Side-chain variants of a minibinder against a Leptospira transglutaminase domain-containing protein

The site on this target, a transglutaminase domain-containing protein from Leptospira, posed a problem of mixed chemistry. Its largely helical surface presented alanine, leucine, isoleucine, methionine and phenylalanine alongside acidic and basic side chains. A binder had to cover the nonpolar groups while leaving the charged ones either paired or in water.

Target sequence: MNETFFLPWPYKLTAKELIDYEETVSHVYRLARTWFTDLLDNNKFGIRLAALSPEEFFAFVRSQEYVKDPDRIEFLNRPRISIALAGTGHPFDCDDRTILSLSYFMLQNYMNKIFGKPRLYDYRVLVVGRFADPHHIYIEYKKTDSIKWIPFDPTYPHNEYGVAPFVPGFIRYFYD

Starting binder sequence (76 residues): ELPLFKYLPKVLEFLENDKEGDPDDNKEIARKLIELYKKYKNGEFTPDDDEELASLIKRAFKKAGKKYERWLRRNQ

Structure prediction before any mutation:
């Protein structure tokens, strides 16, 4: 049995995460919902990331080096940890980027809420695979009054804002 | 920088209308924010001013968040 560890949660999902992707998505939503305010209070950028537009935030996350988890150990990092350790060799994979992306949109809605303004965005998590087996996670978002979901996958340097990473053979949608 | 000033109208409105917070602290934050904006417009804005701007905006967000949490407890 592989050990699961992440901060503040000590557990980490392993290579089996794609077999049990519903649990992974649950943890992704929980970490983003719990810790999205890390984007206002972190040691590298303070509140400056919150002020970025969606496209600017996409570019920021995409520019950070991708570091996969060690064999048999999966890290699910809260935003503060991902931000603090980006570029240091600490794991920063598609799960962590999904947590950051959700956190960004959750924060935008929260900031409007605390100032008495309407919710801005809807978001959903996608679990996808090129073929029948899931192997990747990212999000789509949209403005609340729009019908158009915008792909938001800042995992790899060649991924583009608003463009799905590939045509899926496997796809499942998860809502908060 | 320029992105943080996008919050200025919302923050100033909140500080002016916050009857539950500390009115002297609210006025001081508002005064400092206006002074920083004037420095920015006059081309006198320094890296230290940028750090102060970030700090003041963050304090305003925290005040608004605490007020919202109190409202939730009263109205749940």
């Amino acid at each position: 049995m592989n050990e699961t560890f992440f901060l503040p949660w000590p557990y980490k999902l392993t290579a089996k995460e794609l077999i049990d992707y519903e649990e992974t998505v649950s943890h992704v939503y929980r970490l983003a919902r719990t810790w999205f305010t890390d984007l206002l209070d972190n040691n590298k950028f303070g509140i400056r990331l919150a002020a970025l537009s969606p496209e600017e935030f996409f570019a920021f996350v995409r520019s950070q080096e991708y570091v996969k988890d060690p064999d048999r150990i999966e890290f699910l990092n809260r935003p503060r940890i991902s931000i603090a350790l980006a570029g240091t060799g600490h794991p920063f994979d598609c799960d962590d980027r999904t947590i950051l992306s959700l956190s960004y949109f959750m924060l935008q809605n929260y900031m409007n809420k605390i100032f008495g303004k309407p919710r801005l965005y809807d978001y959903r998590v996608l679990v996808v695979g090129r073929f029948a087996d899931p192997h990747h996670i990212y999000i789509e978002y949209k403005k609340t009054d729009s019908i158009k979901w915008i792909p938001f996958d800042p995992t790899y340097p060649h991924n583009e804002y608003g463009v799905a990473p590939f045509v899926p053979g496997f796809i499942r949608y998860f809502y908060d | 920088e320029l992105p943080l000033f996008k919050y200025l109208p919302k923050v100033l409105e909140f500080l002016e209308n916050d009857k539950e917070g500390d009115p002297d602290d609210n006025k001081e934050i508002a005064r400092k924010l206006i002074e920083l904006y004037k420095k920015y417009k006059n081309g006198e804005f320094t890296p230290d001013d940028d750090e102060e701007l970030a700090s003041l905006i963050k304090r305003a967000f925290k005040k608004a968040g605490k007020k919202y949490e109190r409202w939730l407890r009263r109205n749940q």

Nothing was measured: all structures were computed, and all effects on binding came from a prediction model's assessment of the interface.

The starting design, which was the first lead, used helices 1 and 3. In binder helix 1, Pro3, Leu4, Lys6 and Tyr7 gathered around target Ala51, while Lys10 and Phe14 reached target Asn112 and Phe115. In binder helix 3, Asp50 and Glu51 paired with target Arg48, and Lys58 with target Asp41. Binder Phe61, Ala64 and Tyr68 covered a patch that included target Met111, Ile114 and Phe115.

1. For the p.Pro3Ala/p.Glu51Tyr mutant, predicted affinity declined from that of the starting design. Binder Pro3 had rested on target Ala51, and binder Glu51 had formed a salt bridge with target Arg48. Tyrosine could not supply that negative charge, a plausible cost, but the substitutions were not separated and the mutant had no reliable bound structure.

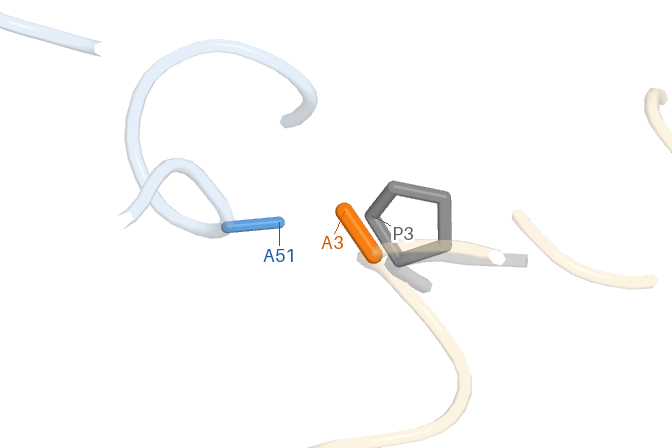
The p.Pro3Ala substitution beside target Ala51, with the old side chain gray, the new one orange and the target blue, as in all close-ups. Here and below, any dashes link polar atoms that lie close in one sampled model; the description keeps to bonds found in a majority of the models.

2. The p.Val11Met mutant's affinity was predicted to sink below that of the current lead. Binder Val11, in helix 1, had only grazed target Phe115. The longer methionine may have fitted this space poorly, although the complex was too uncertain to show it.

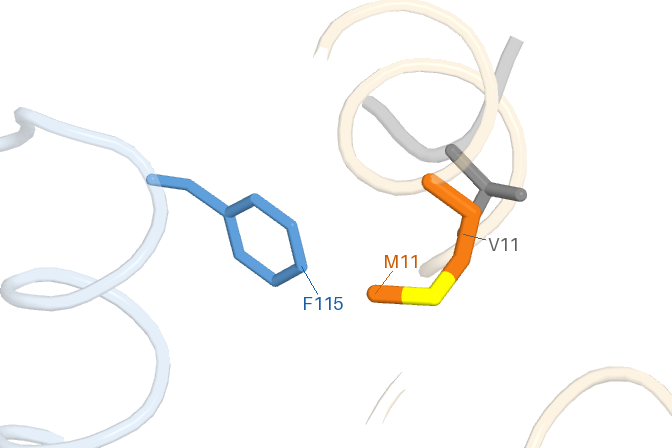
The p.Val11Met substitution beside target Phe115.

3. Set against the current lead, the p.Glu16Lys mutant was far inferior in modelled binding. Binder Glu16, in helix 1, had made no consistent contact with the target, and the mutant could not be placed reliably. The contacts did not explain why this charge reversal cost so much.

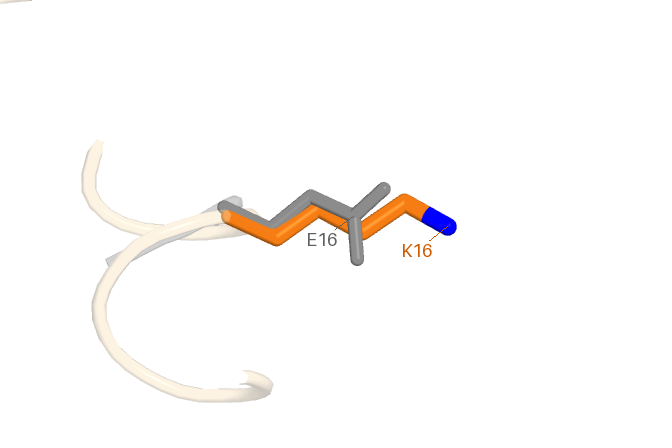
The p.Glu16Lys substitution overlaid on the current lead's pose, with no target residue near enough to draw.

4. For the p.Lys10Arg/p.Glu51Asp mutant, computed affinity declined sharply. Binder Lys10 had hydrogen-bonded to target Asn112, and binder Glu51 had paired with target Arg48. Both substitutions preserved charge, yet no dependable complex emerged. Side-chain length or shape therefore seemed to matter at one or both positions.

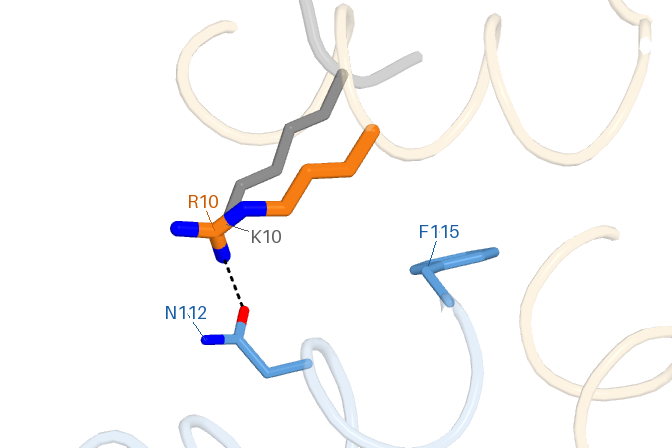
The p.Lys10Arg substitution with target Asn112 and Phe115.

5. The p.Tyr7Met mutant's affinity was predicted to rise above that of the current lead, and the substitution was carried forward. Binder Tyr7 had hydrogen-bonded to the backbone of target Ala50 and lain against Ala51 and Met111. Methionine gave up that bond and made nonpolar contact with the same residues. Binder Lys6 gained a salt bridge to target Glu56 but lost its packing against Ala51, and binder Pro3 reached target Leu52. Binder Leu4 moved from target Ile47 to Arg48, and binder Ile57 also left Ile47. The flexible methionine may have let helix 1 settle more favorably.

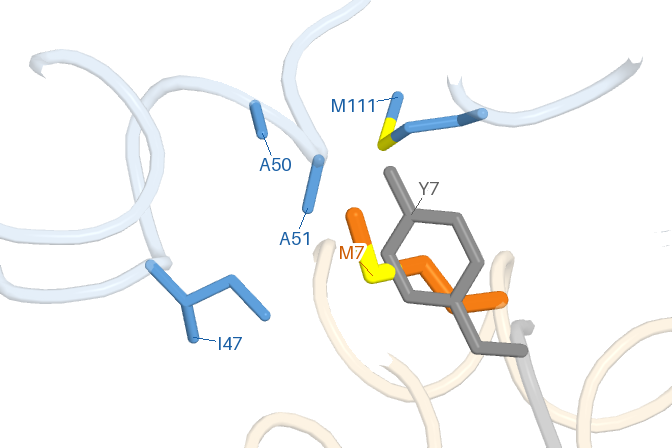
The p.Tyr7Met substitution with target Ile47, Ala50, Ala51 and Met111.

6. Compared with the current lead, the p.Lys6Ala/p.Phe14Leu mutant was far inferior in predicted binding. Binder Lys6 had bonded to target Glu56 and the Ala51 backbone, while binder Phe14 had leaned on target Phe115. Removing the charge, the aromatic ring or both could have been responsible, but the mutant gave no trustworthy structure to inspect.

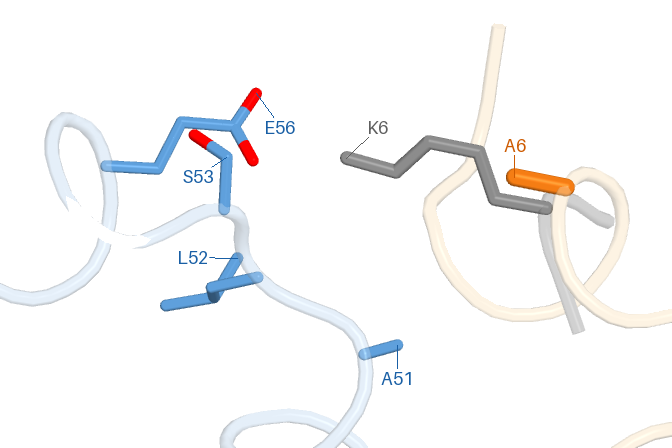
The p.Lys6Ala substitution overlaid on the current lead's pose, with target Ala51, Leu52, Ser53 and Glu56.

7. For the p.Lys58Trp mutant, predicted affinity held about steady, and the current lead was retained. Binder Lys58, in helix 3, had formed a salt bridge with target Asp41, whereas tryptophan only brushed target Leu40, Asp41 and Ile47. Binder Phe61 exchanged target Ile47 for Tyr110 and Ile114, and binder Met7 lost target Ala50. Perhaps the salt bridge contributed little, or the rearranged packing offset its loss.

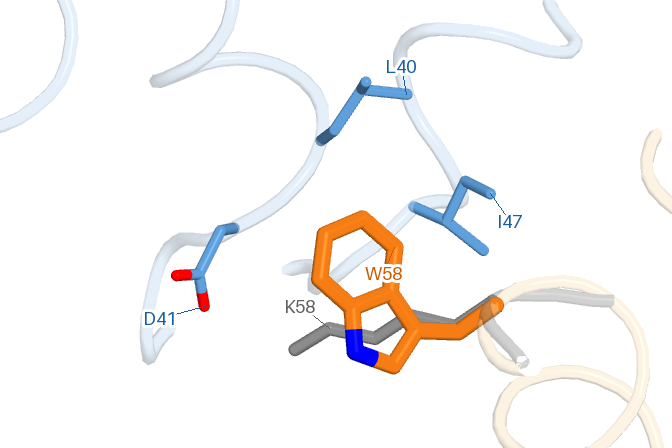
The p.Lys58Trp substitution with target Leu40, Asp41 and Ile47.

8. The p.Lys6Arg/p.Gly65Ala mutant's affinity was predicted to rise far above that of the current lead, and both substitutions were carried forward. Binder Arg6 kept lysine's bonds to target Glu56 and the Ala51 backbone. Binder Ala65, like the glycine before it, only skimmed target Tyr110 and Ile114, and binder Lys58 lost its packing against target Asp41. These contacts did not explain the gain. Arginine may have offered better bonding geometry and alanine may have stiffened helix 3, but neither was tested alone.

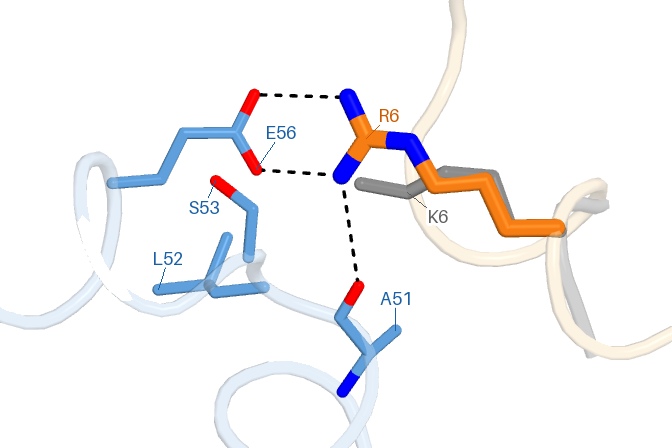
The p.Lys6Arg substitution with target Ala51, Leu52, Ser53 and Glu56.

9. Against the current lead, the p.Glu51Asp/p.Ala64Arg mutant was far inferior in computed binding. Binder Ala64 had sat against target Ile114 and Phe115, a nonpolar spot that probably suited a long, charged side chain poorly. Shortening binder Glu51 may also have strained its salt bridge to target Arg48. With no reliable complex, both explanations remained open.

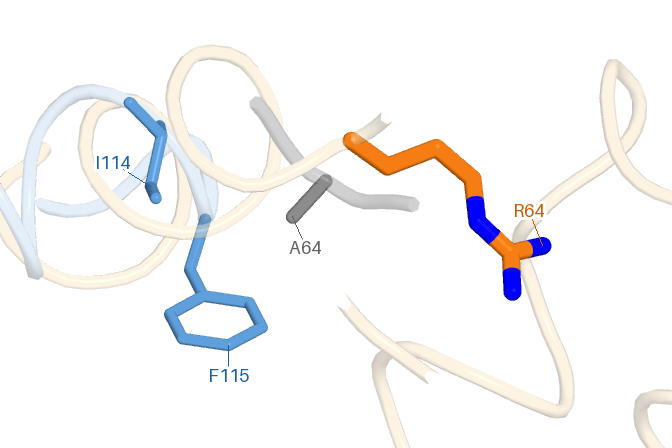
The p.Ala64Arg substitution overlaid on the current lead's pose, with target Ile114 and Phe115.

10. For the p.Pro3Ala/p.Arg6Lys mutant, modelled affinity declined. Binder Ala3 still touched target Ala51 but lacked proline's contact with Leu52. Binder Lys6 kept the salt bridge to target Glu56 but lost the hydrogen bond to the Ala51 backbone. Either loss could have loosened the start of helix 1.

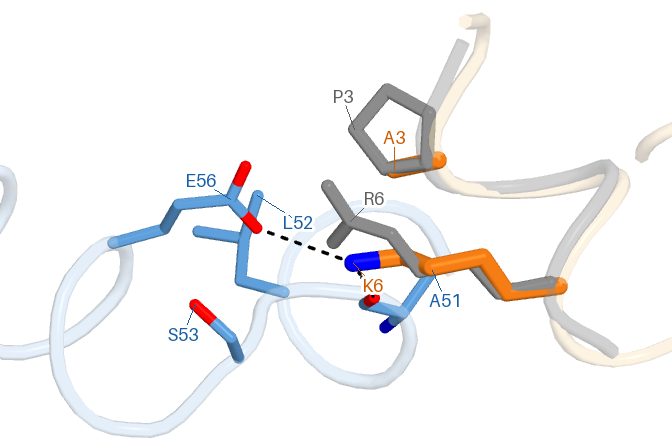
The p.Pro3Ala/p.Arg6Lys substitutions with target Ala51, Leu52, Ser53 and Glu56.

11. The p.Phe14Trp mutant's affinity was predicted to fall far below that of the current lead. Binder Phe14 had packed against target Phe115, and the mutant found no convincing placement. Because tryptophan is also aromatic, its greater bulk or different shape was the likely difficulty.

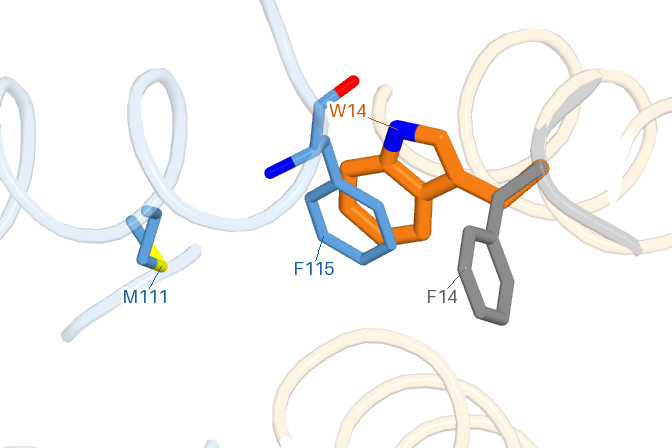
The p.Phe14Trp substitution overlaid on the current lead's pose, with target Met111 and Phe115.

12. Set beside the current lead, the p.Arg6Phe mutant was far inferior in predicted binding. Binder Arg6 had engaged target Glu56 and the Ala51 backbone, and a phenyl ring offers neither a charge nor a hydrogen-bond donor. The mutant's placement was uncertain, but this single substitution suggested that those polar interactions mattered.

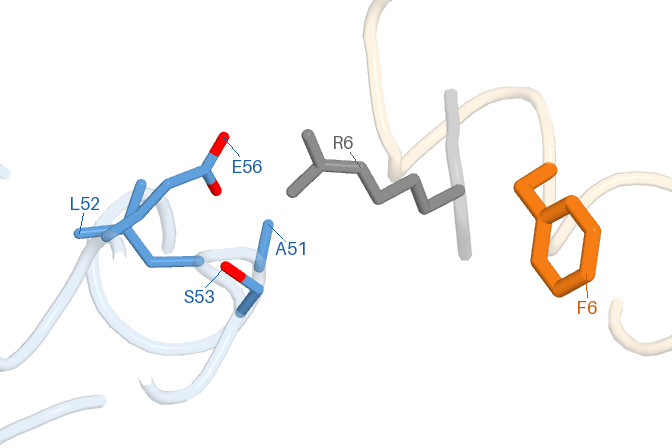
The p.Arg6Phe substitution overlaid on the current lead's pose, with target Ala51, Leu52, Ser53 and Glu56.

13. For the p.Met7Phe/p.Lys62Arg mutant, predicted affinity improved, and both substitutions were carried forward. Binder Phe7 covered target Ala50, Ala51 and Met111 as methionine had, and binder Val11 now packed against target Phe115. Binder position 62, in helix 3, made no lasting target contact before or after. A snugger fit of the rigid, nonpolar ring was a reasonable inference, although its effect was not isolated.

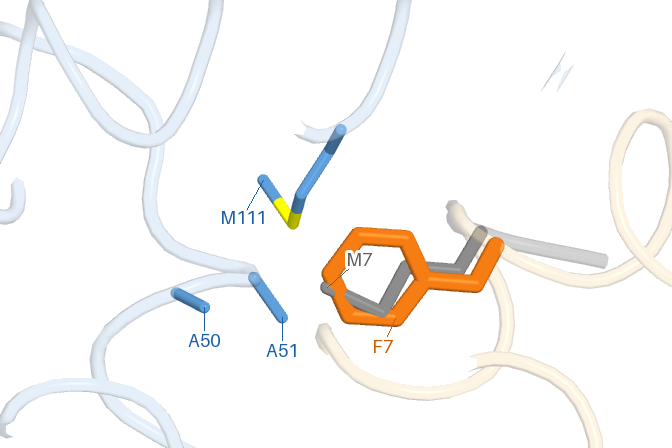
The p.Met7Phe substitution with target Ala50, Ala51 and Met111.

14. The p.Phe7Ala/p.Glu51Asp mutant's affinity was expected to sink far below that of the current lead. Alanine probably left bare much of the surface that binder Phe7 had covered on target Ala50, Ala51 and Met111, and aspartate had less reach toward target Arg48. The complex was poorly defined, and the loss could not be assigned to either substitution.

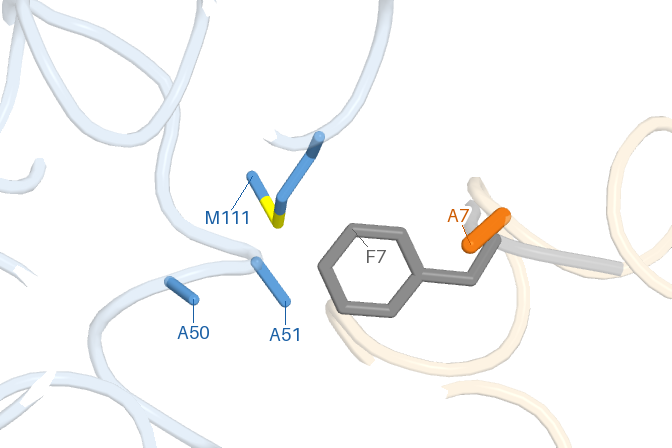
The p.Phe7Ala substitution overlaid on the current lead's pose, with target Ala50, Ala51 and Met111.

15. Compared with the current lead, the p.Arg6Met/p.Glu51Pro mutant was far inferior in modelled binding. It removed the binder charges that had paired with target Glu56 and Arg48, and no credible bound arrangement remained. Proline, which lacks a backbone amide hydrogen, may also have disturbed helix 3.

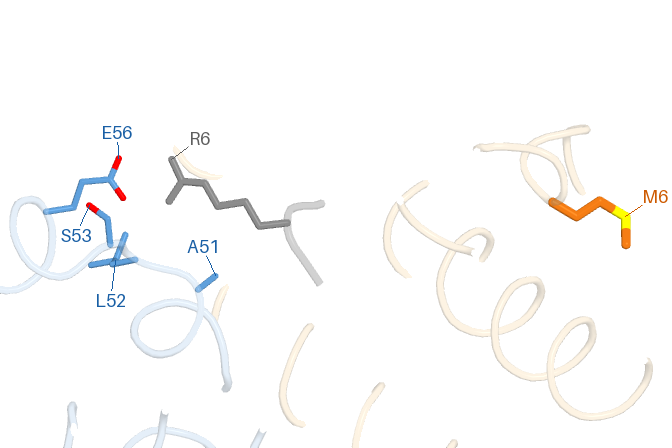
The p.Arg6Met substitution overlaid on the current lead's pose, with target Ala51, Leu52, Ser53 and Glu56.

16. For the p.Ala60Ile/p.Phe61Trp mutant, computed affinity declined steeply. In helix 3, binder Phe61 had nestled among target Leu40, Ile47, Met111 and Phe115, while binder Ala60 had just reached Phe115. Enlarging both neighbors may have overfilled the space, although the mutant's structure was too doubtful to confirm crowding.

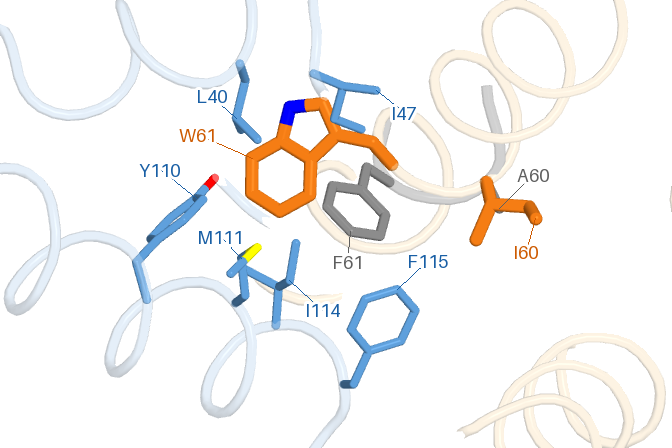
The p.Ala60Ile/p.Phe61Trp substitutions overlaid on the current lead's pose, with target Leu40, Ile47, Tyr110, Met111, Ile114 and Phe115.

17. The p.Arg6Met/p.Phe14Asp mutant's affinity was predicted to drop far below that of the current lead. Methionine could not replace the salt bridge from binder Arg6 to target Glu56, and aspartate put a charge where binder Phe14 had met target Phe115. Either change might have explained why the mutant could not be positioned with confidence.

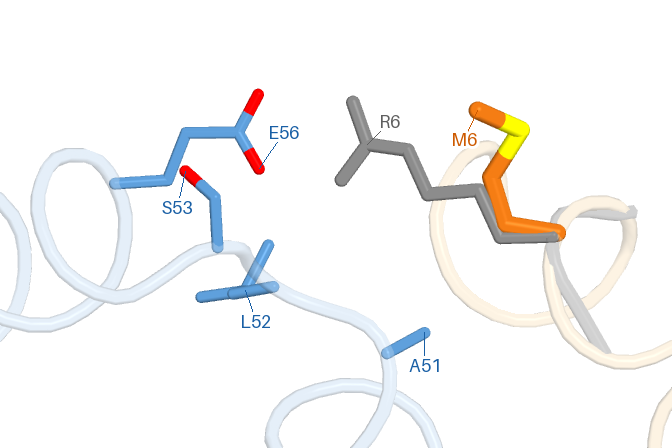
The p.Arg6Met substitution overlaid on the current lead's pose, near target Ala51, Leu52, Ser53 and Glu56.

The best design overall was mutant 13, which differed from the start by p.Lys6Arg/p.Tyr7Phe/p.Lys62Arg/p.Gly65Ala. Its predicted binding was far better than that of the starting design, and its interface was modelled with confidence.

Final binder sequence: ELPLFRFLPKVLEFLENDKEGDPDDNKEIARKLIELYKKYKNGEFTPDDDEELASLIKRAFRKAAKKYERWLRRNQ

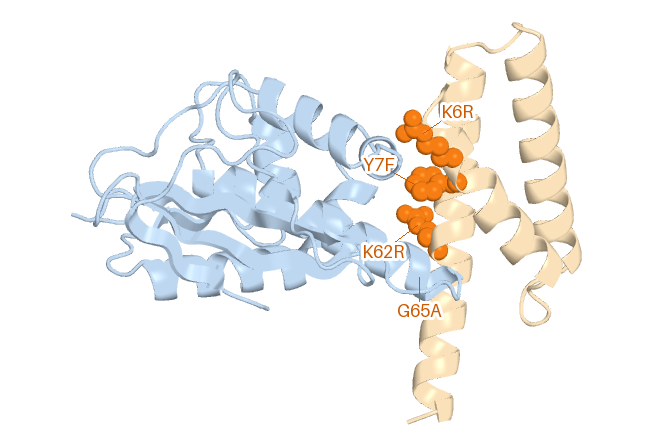
The whole final complex, with the target pale blue, the binder pale orange and the side chains that differ from the start as orange spheres.

The predictions favored a binder with closely fitted nonpolar side chains flanked by matched charges. In helix 1, they favored arginine at position 6, facing target Glu56 and the Ala51 backbone, and a sizeable nonpolar residue at position 7, over target Ala50, Ala51 and Met111. Methionine outranked tyrosine there, and the best design carried phenylalanine. Binder Arg6 arrived together with Ala65, and Phe7 with Arg62, so each gain belonged to a pair. The best design also kept Pro3 against target Ala51 and Leu52, Lys10 at target Asn112, and Val11 and Phe14 against target Phe115. In helix 3, it kept Glu51 at target Arg48, with Phe61 and the small Ala64 on the nonpolar patch. Binder position 58 tolerated an exchange of lysine for tryptophan.

Single substitutions argued against phenylalanine at binder position 6, methionine at 11, tryptophan at 14 and lysine at 16. Paired substitutions argued, less directly, against replacing binder Pro3, Lys10 or Glu51, shrinking positions 7 or 14, putting a charge at 14 or 64, and enlarging 60 and 61. Around target Phe115 in particular, the predictions favored keeping the existing nonpolar fit over adding bulk or charge.